Q: The target is a Sushi domain-containing protein from Strongyloidea.

Target sequence: MWCPSIYSDDCNGSMPAICATSAQAAATVTSTGMNCRLTWTCPIGTSAYYYTGMNSTATPYPGDFAQCFMPPNNNWYLPDGTTEITAVACQTAPIPFAIVVVPVPP

Starting antibody Fv, numbered sequentially along its heavy (H:) and light (L:) chains: VH: EVQLQESGAELMKPGASVKISCKATGYTFTKYNMEWIKQRPGHSLEWIGEILPYNGDAYYNEKVKGKVTFTADASSNTAYMQLSSLTSEDSAVYYCARSRDEIDYWGQGTTLTVSS VL: DIELTQSPATLSVTPGDSVSLSCRASQSISTFVHWYQQKSHESPRLLIKYASTRISGIPSRFSGSGSGTDFTLSINSVETEDFGVYFCQQDDTVPWTFGGGTKLDIK

Folding the sequences together gives this model.
Amino acid sequence: MWCPSIYSDDCNGSMPAICATSAQAAATVTSTGMNCRLTWTCPIGTSAYYYTGMNSTATPYPGDFAQCFMPPNNNWYLPDGTTEITAVACQTAPIPFAIVVVPVPP
Amino acid sequence: EVQLQESGAELMKPGASVKISCKATGYTFTKYNMEWIKQRPGHSLEWIGEILPYNGDAYYNEKVKGKVTFTADASSNTAYMQLSSLTSEDSAVYYCARSRDEIDYWGQGTTLTVSS
Amino acid sequence: DIELTQSPATLSVTPGDSVSLSCRASQSISTFVHWYQQKSHESPRLLIKYASTRISGIPSRFSGSGSGTDFTLSINSVETEDFGVYFCQQDDTVPWTFGGGTKLDIK
Repeated sequence: MWCPSIYSDDCNGSMPAICATSAQAAATVTSTGMNCRLTWTCPIGTSAYYYTGMNSTATPYPGDFAQCFMPPNNNWYLPDGTTEITAVACQTAPIPFAIVVVPVPP
Repeated sequence: EVQLQESGAELMKPGASVKISCKATGYTFTKYNMEWIKQRPGHSLEWIGEILPYNGDAYYNEKVKGKVTFTADASSNTAYMQLSSLTSEDSAVYYCARSRDEIDYWGQGTTLTVSS
Repeated sequence: DIELTQSPATLSVTPGDSVSLSCRASQSISTFVHWYQQKSHESPRLLIKYASTRISGIPSRFSGSGSGTDFTLSINSVETEDFGVYFCQQDDTVPWTFGGGTKLDIK
């Protein structure tokens, strides 16, 4: 397969409350002609998010598949065919960084 | 501007071969697939197959296996479709069309008439 | 091969009418269907990709919907320039196939 799956079993390290594995989301790469598509079915309580790099923020997925083209365009893209992505995961919304303020005793 | 310019109409006899050209301008030829589509009057459009000009790989509809050959010349930005052993069933308009995923731009069509 | 059945075959309307054109697949193709318009003596023009995404430059009166096996192209308030033949096409499974078309005629 010229485009290995980019479904992330660990939600790109973002640590959401629920992170579905590829098996739980039935994530599947198929080919159509010379291109590949990644499809999934997010478990109840999750929705799809995408990432654009190792340190990127999860963004709600606009659609229900990702696509990968033959060389030289053999990266993964949103359904628009132009926005390059590096990971997809079925998850809950990422928990924003929380600052825990510990009160100082008088 | 994306443009696909096909070669002119062809009048051919049964048993002959023909080569239709499709010259691409306005985009990077090797970054897109080229599709070939047949349109006969009174029939649905028929996908013949595709070629990837980047490396010359081709994928053919099984219904046309052995009849059709795709080639591409990256130096002239031109894709070609050759049809062999022509019969009256090959009389149609043939389109080249660009795709990366969906088919988005079509050539003007090449009319092929095969008659005795 | 996946068969796409379009109905009706011909639809006669007056400019200003709103219409819906049907495309039914012989098996589920998710949203992997595209809609084209072909006017007389012209090549096809892409209108809608992936069932519902309108192509840039296509008037907002065109919309698409559906998933699985049943897909609809809607034209709100048909204009005289809209008459022609409309095709659905699937690229879920090779060989890629087209519907037989719906001809939109002036009444």

A: All structures and outcomes here are computer predictions, with no binding measured.

Q: What happens with H:R100K and L:D91F? In CDR-H3, H:Arg100 rests against the target's Phe69 and Asn73 and hydrogen-bonds to Asn35, Tyr77 and Gly81. In CDR-L3, L:Asp91 has backbone hydrogen bonds with Thr32 and Arg37, and a salt bridge to Arg37.

A: The mutant scores far below the starting design, which remains the template, the design each mutant is made from and compared with. The model cannot place it reliably. Lysine lacks arginine's broad hydrogen-bonding group and phenylalanine cannot form a salt bridge, so either could be responsible.

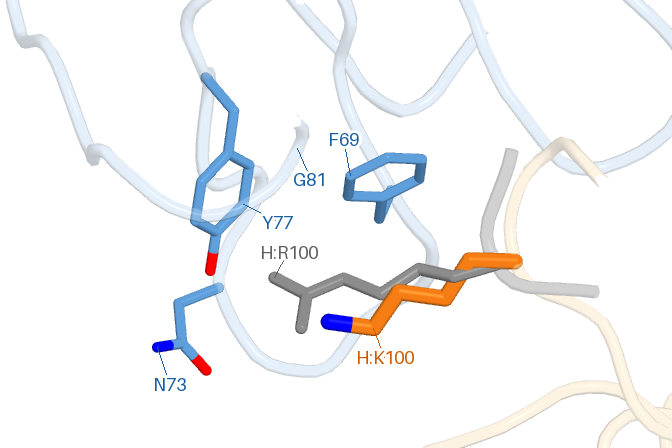
H:R100K near Phe69, Asn73, Tyr77 and Gly81, with the old side chain gray, the new one orange and target residues blue. Each close-up shows one of several predicted models, with close polar atoms joined by dashes; only those that persist from model to model count as bonds in the text.

Q: And H:K31D with H:N33Y, in CDR-H1? H:Lys31 has a backbone hydrogen bond with the target's Asn73, while H:Asn33 only grazes Met34 and Asn35.

A: This pair ranks better and becomes the template. H:Tyr33 lies against Met34, Asn35, Met70 and Pro71, hydrogen-bonding to Asn35 and the backbones of both methionines. H:Asp31 just brushes Pro71. A large ring with a polar tip plausibly fills unused space between target loops, though the mutations are not tested separately.

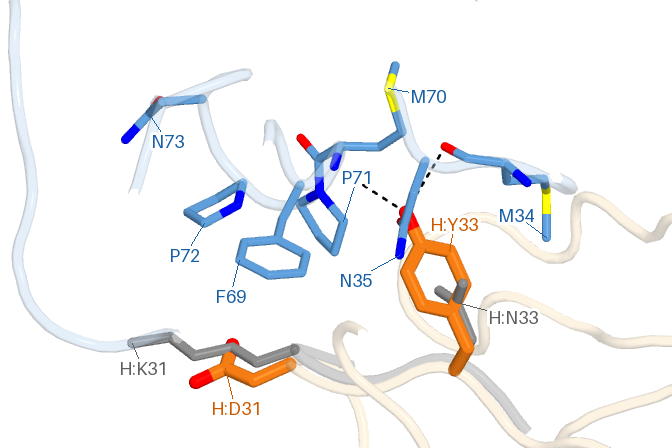
H:N33Y and H:K31D beside Met34, Asn35, Met70, Pro71 and Asn73.

Q: What about H:D31Q and H:Y59F? H:Asp31 has that light contact with Pro71, and H:Tyr59 in CDR-H2 skims Gly33 and Met34.

A: The score is about level, and the template stays. H:Gln31 still only brushes Pro71, while H:Phe59 leans on Met34. Neither the charge nor the hydroxyl appears essential.

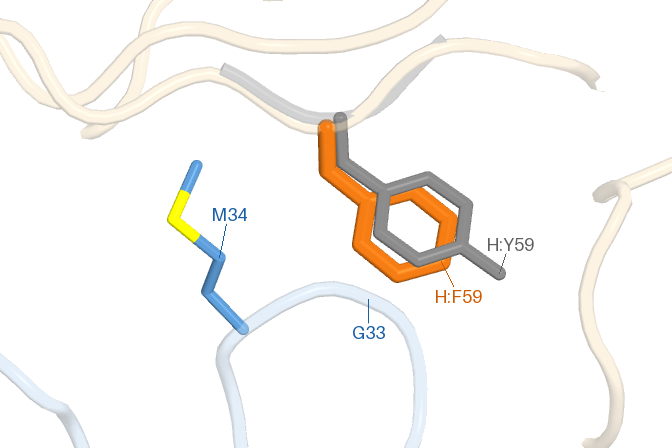
H:Y59F next to Gly33 and Met34.

Q: Take H:Y33F with L:D91N. H:Tyr33 bonds to Met34, Asn35 and Met70, and L:Asp91 pairs with Arg37.

A: By the model, this mutant is less likely to bind. H:Phe33 still touches Met34 and Asn35 but makes no hydrogen bonds. L:Asn91 keeps the backbone bonds, with a neutral hydrogen bond to Arg37 replacing the salt bridge. H:Asp101 also loses its bond to Gln67. The missing hydroxyl, the missing charge or both may explain the drop.

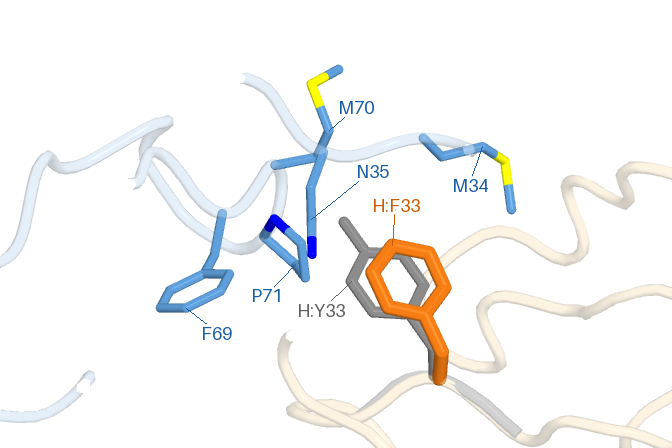
H:Y33F among Met34, Asn35, Phe69, Met70 and Pro71.

Q: How does H:D101A fare? This CDR-H3 aspartate hydrogen-bonds to Gln67 and sits against both Gln67 and Phe69.

A: It scores above the template and is carried forward. H:Ala101 keeps only the Phe69 contact, and H:Arg100 trades its backbone bond with Asn35 for a bond to the Gly81 backbone. A methyl group probably suits the aromatic neighbor better than a carboxylate, which is costly to strip of water.

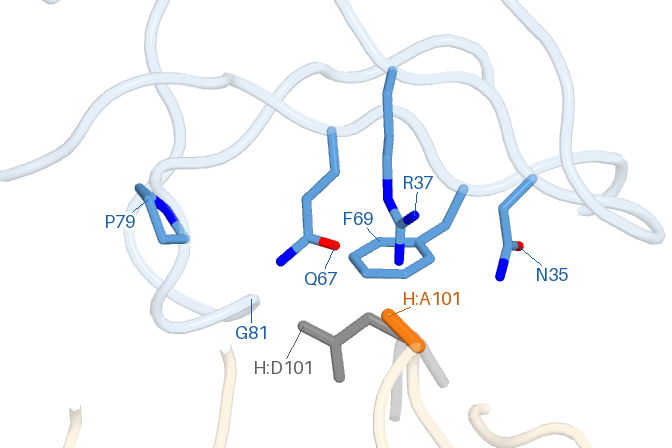
H:D101A with Asn35, Arg37, Gln67 and Phe69.

Q: What of L:F32P plus L:D91Y? In CDR-L1, L:Phe32 covers Arg37, Thr39 and Phe65, and L:Asp91 holds the same arginine.

A: The ranking is far worse, and no dependable binding arrangement emerges. Arg37 would lose its aromatic cover and its charged partner together, and proline may also distort the loop.

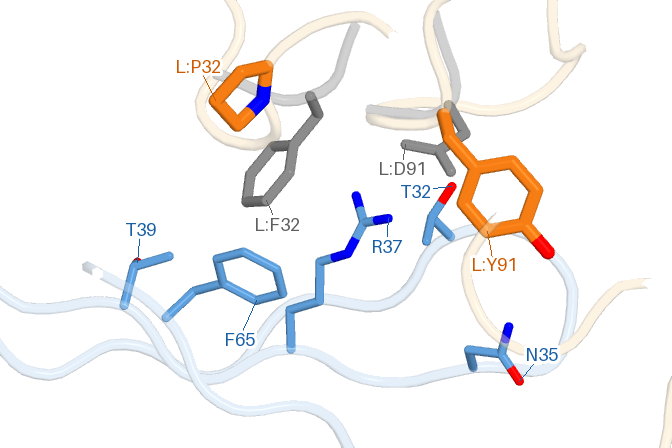
L:D91Y and L:F32P, laid onto the template's pose, near Thr32, Arg37, Thr39 and Phe65.

Q: And H:A58M with L:D92N? H:Ala58 in CDR-H2 hardly reaches Met34, and L:Asp92 in CDR-L3 skirts Ser31, Thr32 and Arg37.

A: They score much like the template, which is retained. Both new residues make the same faint contacts, suggesting that these positions lie at the rim.

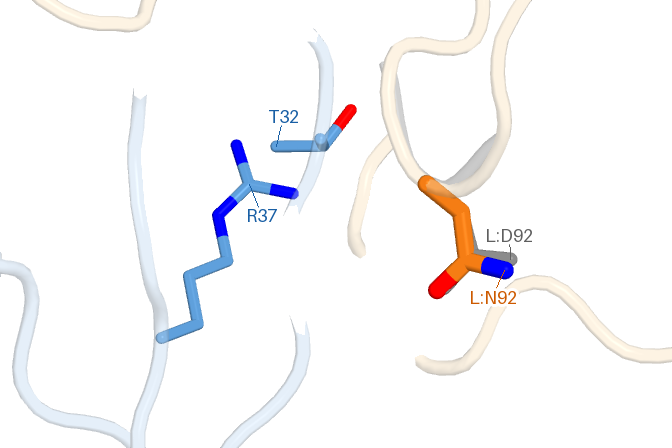
L:D92N beside Thr32 and Arg37.

Q: What does L:F32L do alone? The phenylalanine lies across Arg37, Thr39 and Phe65.

A: The model makes it far less likely to bind. L:Leu32 reaches Arg37 and Phe65 but not Thr39. As this is the only mutation, a hydrophobic side chain seems not to be enough. A flat aromatic face probably fits the arginine and the neighboring ring better than a branched chain.

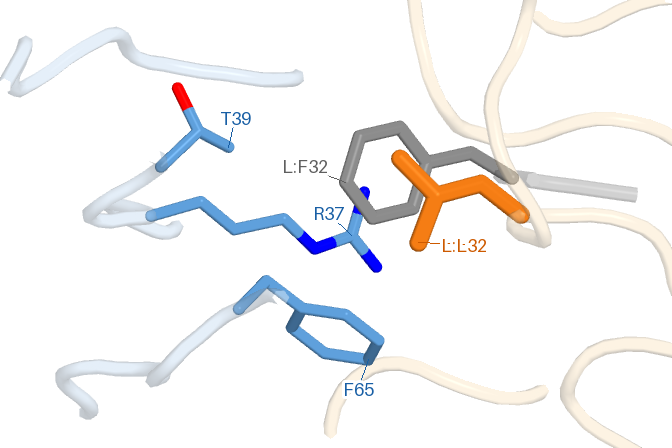
L:F32L facing Arg37, Thr39 and Phe65.

Q: Consider H:L52N and L:T31S. H:Leu52 in CDR-H2 presses against Met70 and Pro71, while L:Thr31 in CDR-L1 grazes Asp64.

A: The mutant ranks better, so it is the new template. H:Asn52 touches Met34 and hydrogen-bonds to the Pro71 backbone, and L:Ser31 stays marginal. H:Asp31 gains a backbone bond with Asn73, H:Tyr33 nestles against Met70, and H:Arg100 swaps Gly81 back for Asn35. An amide can satisfy a backbone carbonyl as leucine cannot, which may account for the gain, although the serine could contribute.

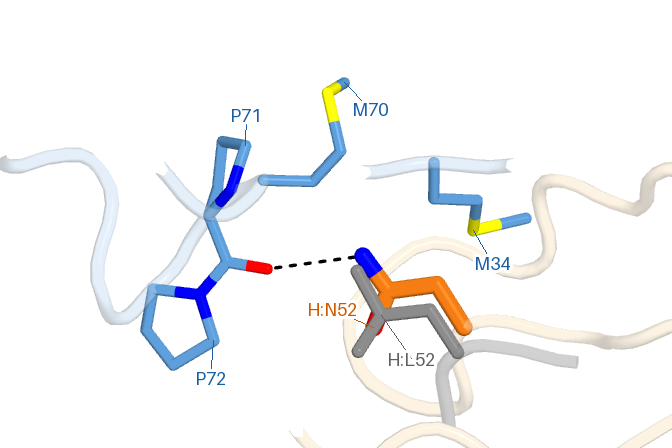
H:L52N among Met34, Met70, Pro71 and Pro72.

Q: How about L:F32D and L:D92F? L:Phe32 now contacts Arg37 and Phe65, and L:Asp92 lightly meets Ser31, Thr32 and Arg37.

A: Together they score far below the template. L:Asp32 forms a salt bridge with Arg37 but loses Phe65, and L:Phe92 only skims Ser31 and Thr32. The new ion pair seems a poor substitute for the ring, though the bulk at L:92 may also hurt.

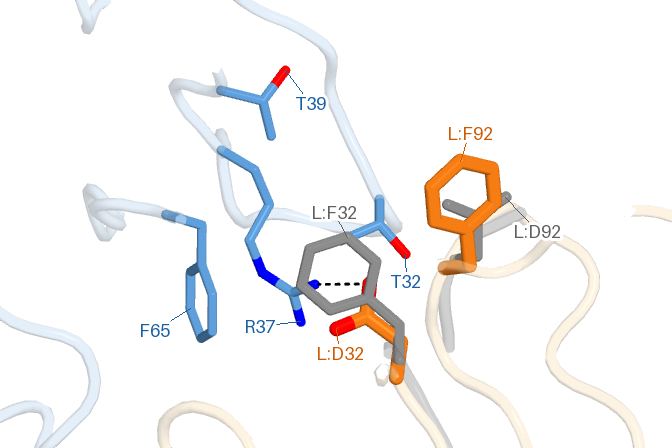
L:F32D and L:D92F near Thr32, Arg37, Thr39 and Phe65.

Q: What comes of H:D57E with L:V94T? H:Asp57 in CDR-H2 brushes Met34, and L:Val94 in CDR-L3 brushes Thr32 and Gly33.

A: The ranking hardly moves, and neither is kept. H:Glu57 settles against Met34 and L:Thr94 against Thr32, but closer contact at these edges apparently adds little.

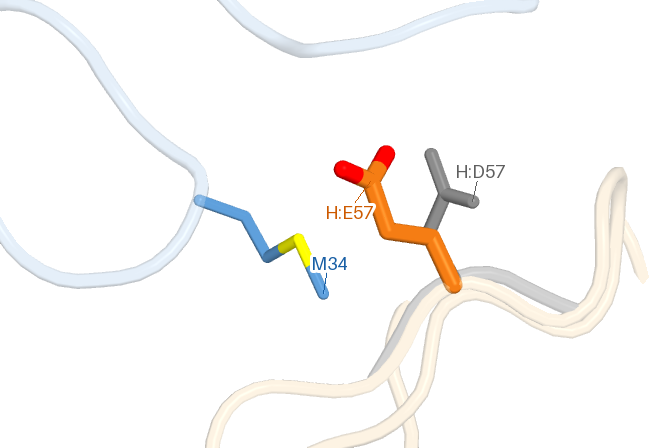
H:D57E next to Met34.

Q: And H:Y54D with L:D91E? H:Tyr54 in CDR-H2 lies against Pro71 and Pro72, while L:Asp91 bonds to Thr32 and Arg37.

A: This mutant ranks far worse. H:Asp54 finds no lasting contact, and L:Glu91 keeps the salt bridge and backbone bond with Arg37 but loses Thr32. Nearby contacts reshuffle, with H:Asp31 leaving Asn73 for Pro72 and H:Tyr33 shifting toward Pro71. Prolines pair well with aromatic rings, so losing the tyrosine is a plausible cause, as is the longer acid.

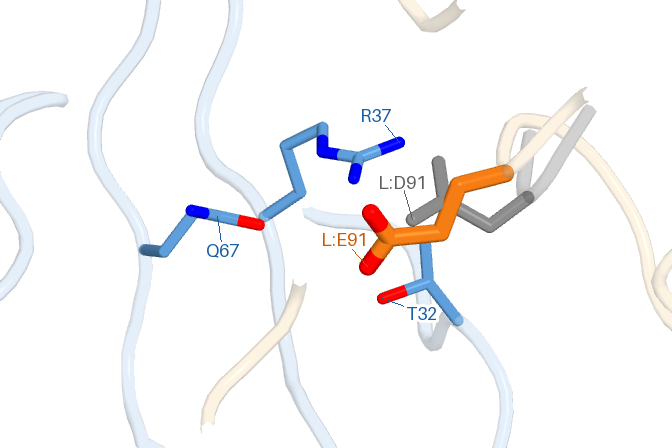
L:D91E with Thr32, Arg37 and Gln67.

Q: What about H:Y33G and L:W96T? H:Tyr33 contacts Met34, Asn35 and Met70, and L:Trp96 in CDR-L3 hydrogen-bonds to Thr32.

A: Binding is less likely, according to the model. H:Gly33 scarcely reaches the methionines, and L:Thr96 has no stable partner. H:Ala101 also loses Phe69, and L:Asp91 its backbone bond with Thr32. Removing two large rings probably leaves gaps, with each one's share unclear.

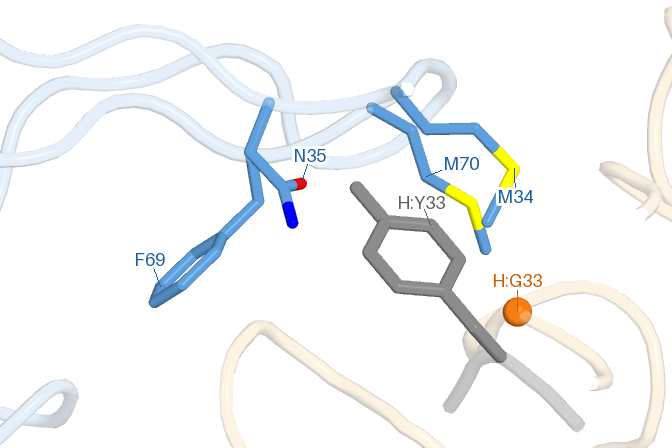
H:Y33G near Met34, Asn35, Phe69 and Met70.

Q: How does L:D92S compare? The aspartate sits at the fringe of Ser31, Thr32 and Arg37.

A: It scores on a par with the template, which stands. L:Ser92 grazes Thr32 and Arg37. The charge here appears dispensable despite the nearby arginine.

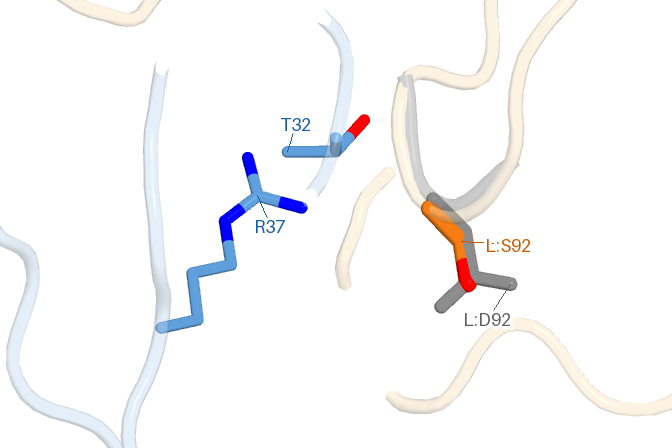
L:D92S beside Thr32 and Arg37.

Q: Take H:Y33N with H:A101T. H:Tyr33 hydrogen-bonds to Asn35 and the Met70 backbone, and H:Ala101 touches Phe69.

A: These score below the template. H:Asn33, the starting residue, only skims Met34 and Asn35, while H:Thr101 contacts Gln67 and Phe69. H:Arg100 regains Gly81 and L:Phe32 regains Thr39, but H:Asp31 loses Asn73. The drop fits the idea that tyrosine earns its place, though the threonine may share the blame.

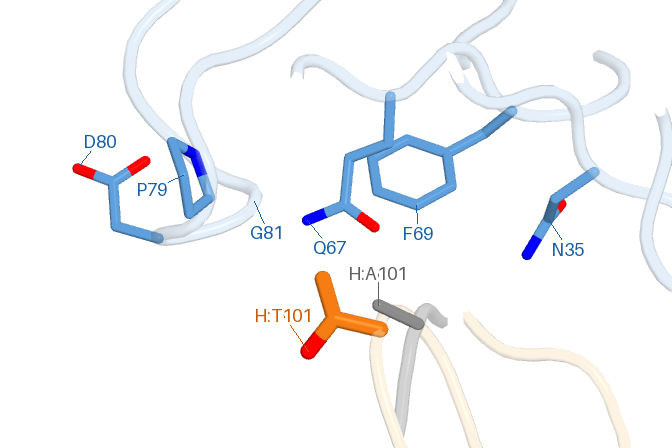
H:A101T with Gln67, Phe69, Pro79 and Gly81.

Q: What happens with H:Y33F and L:F32M? H:Tyr33 sits against Met34, Asn35 and Met70, bonding to the last two, and L:Phe32 against Arg37 and Phe65.

A: The model rates the mutant far less likely to bind. Both replacements touch the same residues as before, but the hydroxyl's bonds vanish and H:Asn52 loses Met34. The contacts alone hardly explain so large a fall. Given the L:F32L result, losing the ring at L:32 is a likely contributor.

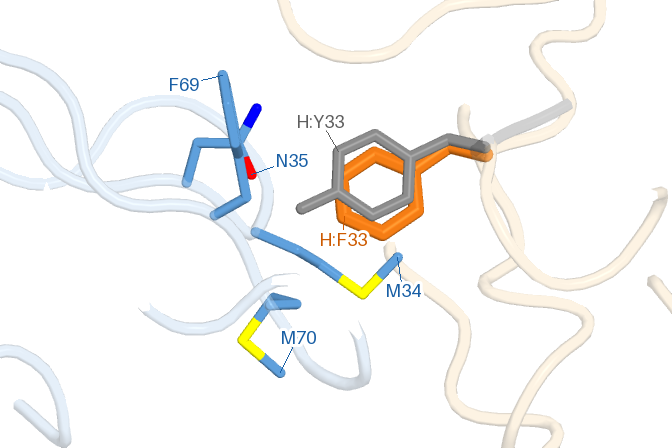
H:Y33F beside Met34, Asn35, Phe69 and Met70.

Q: And H:Y59H? The tyrosine currently rests against Gly33.

A: Its rank is essentially unchanged, and the template stays. H:His59 contacts Met34 instead, apparently an even trade.

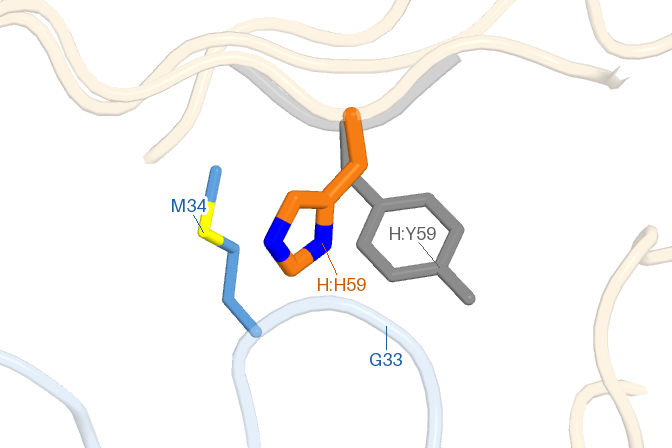
H:Y59H near Gly33 and Met34.

Q: What of H:D31E with H:Y59R? H:Asp31 has a backbone bond with Asn73, and H:Tyr59 touches Gly33.

A: The score is again similar, so neither is adopted. H:Glu31 preserves the Asn73 bond, while H:Arg59 lies against Met34 and hydrogen-bonds to the Gly33 backbone. That extra bond may be too exposed to water to help.

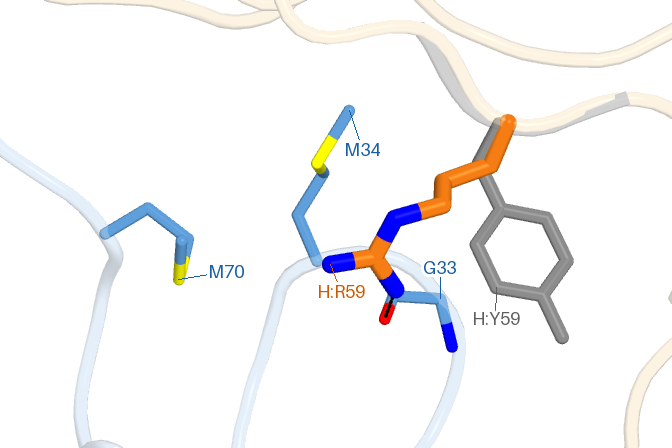
H:Y59R with Gly33, Met34 and Met70.

Q: Which design comes out best overall?

A: The one carrying H:K31D, H:N33Y, H:L52N, H:D101A and L:T31S. It ranks far better than the start, and its interface is predicted with confidence.

Final sequence: VH: EVQLQESGAELMKPGASVKISCKATGYTFTDYYMEWIKQRPGHSLEWIGEINPYNGDAYYNEKVKGKVTFTADASSNTAYMQLSSLTSEDSAVYYCARSRAEIDYWGQGTTLTVSS VL: DIELTQSPATLSVTPGDSVSLSCRASQSISSFVHWYQQKSHESPRLLIKYASTRISGIPSRFSGSGSGTDFTLSINSVETEDFGVYFCQQDDTVPWTFGGGTKLDIK

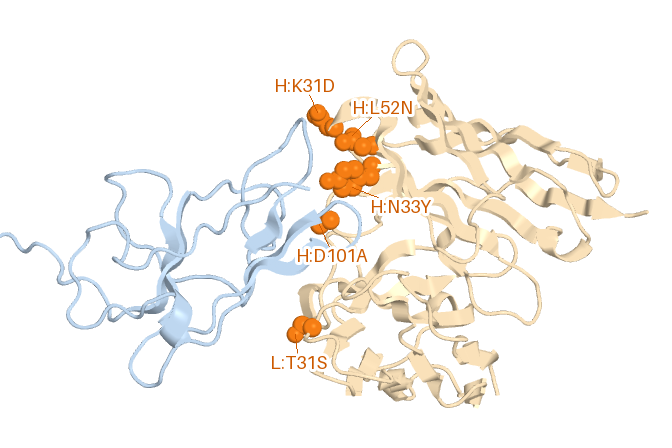
The whole final complex, with the target pale blue, the binder pale orange and side chains that differ from the start as orange spheres.

Q: So what does this target want from a binder?

A: Around the target's Arg37 and Phe65, the predictions favor an aromatic ring at L:32 and a short acid at L:91. The evidence for L:Phe32 is direct, whereas L:Asp91 is only ever changed alongside something else.

At Met34, Asn35, Met70 and Pro71, they favor side chains that both fill space and hydrogen-bond, namely H:Tyr33 and H:Asn52. Beside Phe69 they prefer a small, uncharged H:Ala101. H:Arg100, H:Tyr54 against the prolines and L:Trp96 at Thr32 also look worth keeping, though the evidence comes from paired mutations. H:Glu50 bonds to the Met34 backbone and L:Tyr50 to Gln67, but neither is tested.

H:31, H:57, H:58, H:59 and L:94 tolerate the replacements tried, and L:92 accepts small polar residues, all without clear gain. The predictions argue against replacing the ring at L:32, removing the hydroxyl or ring at H:33, altering the acid at L:91, or restoring aspartate beside Phe69.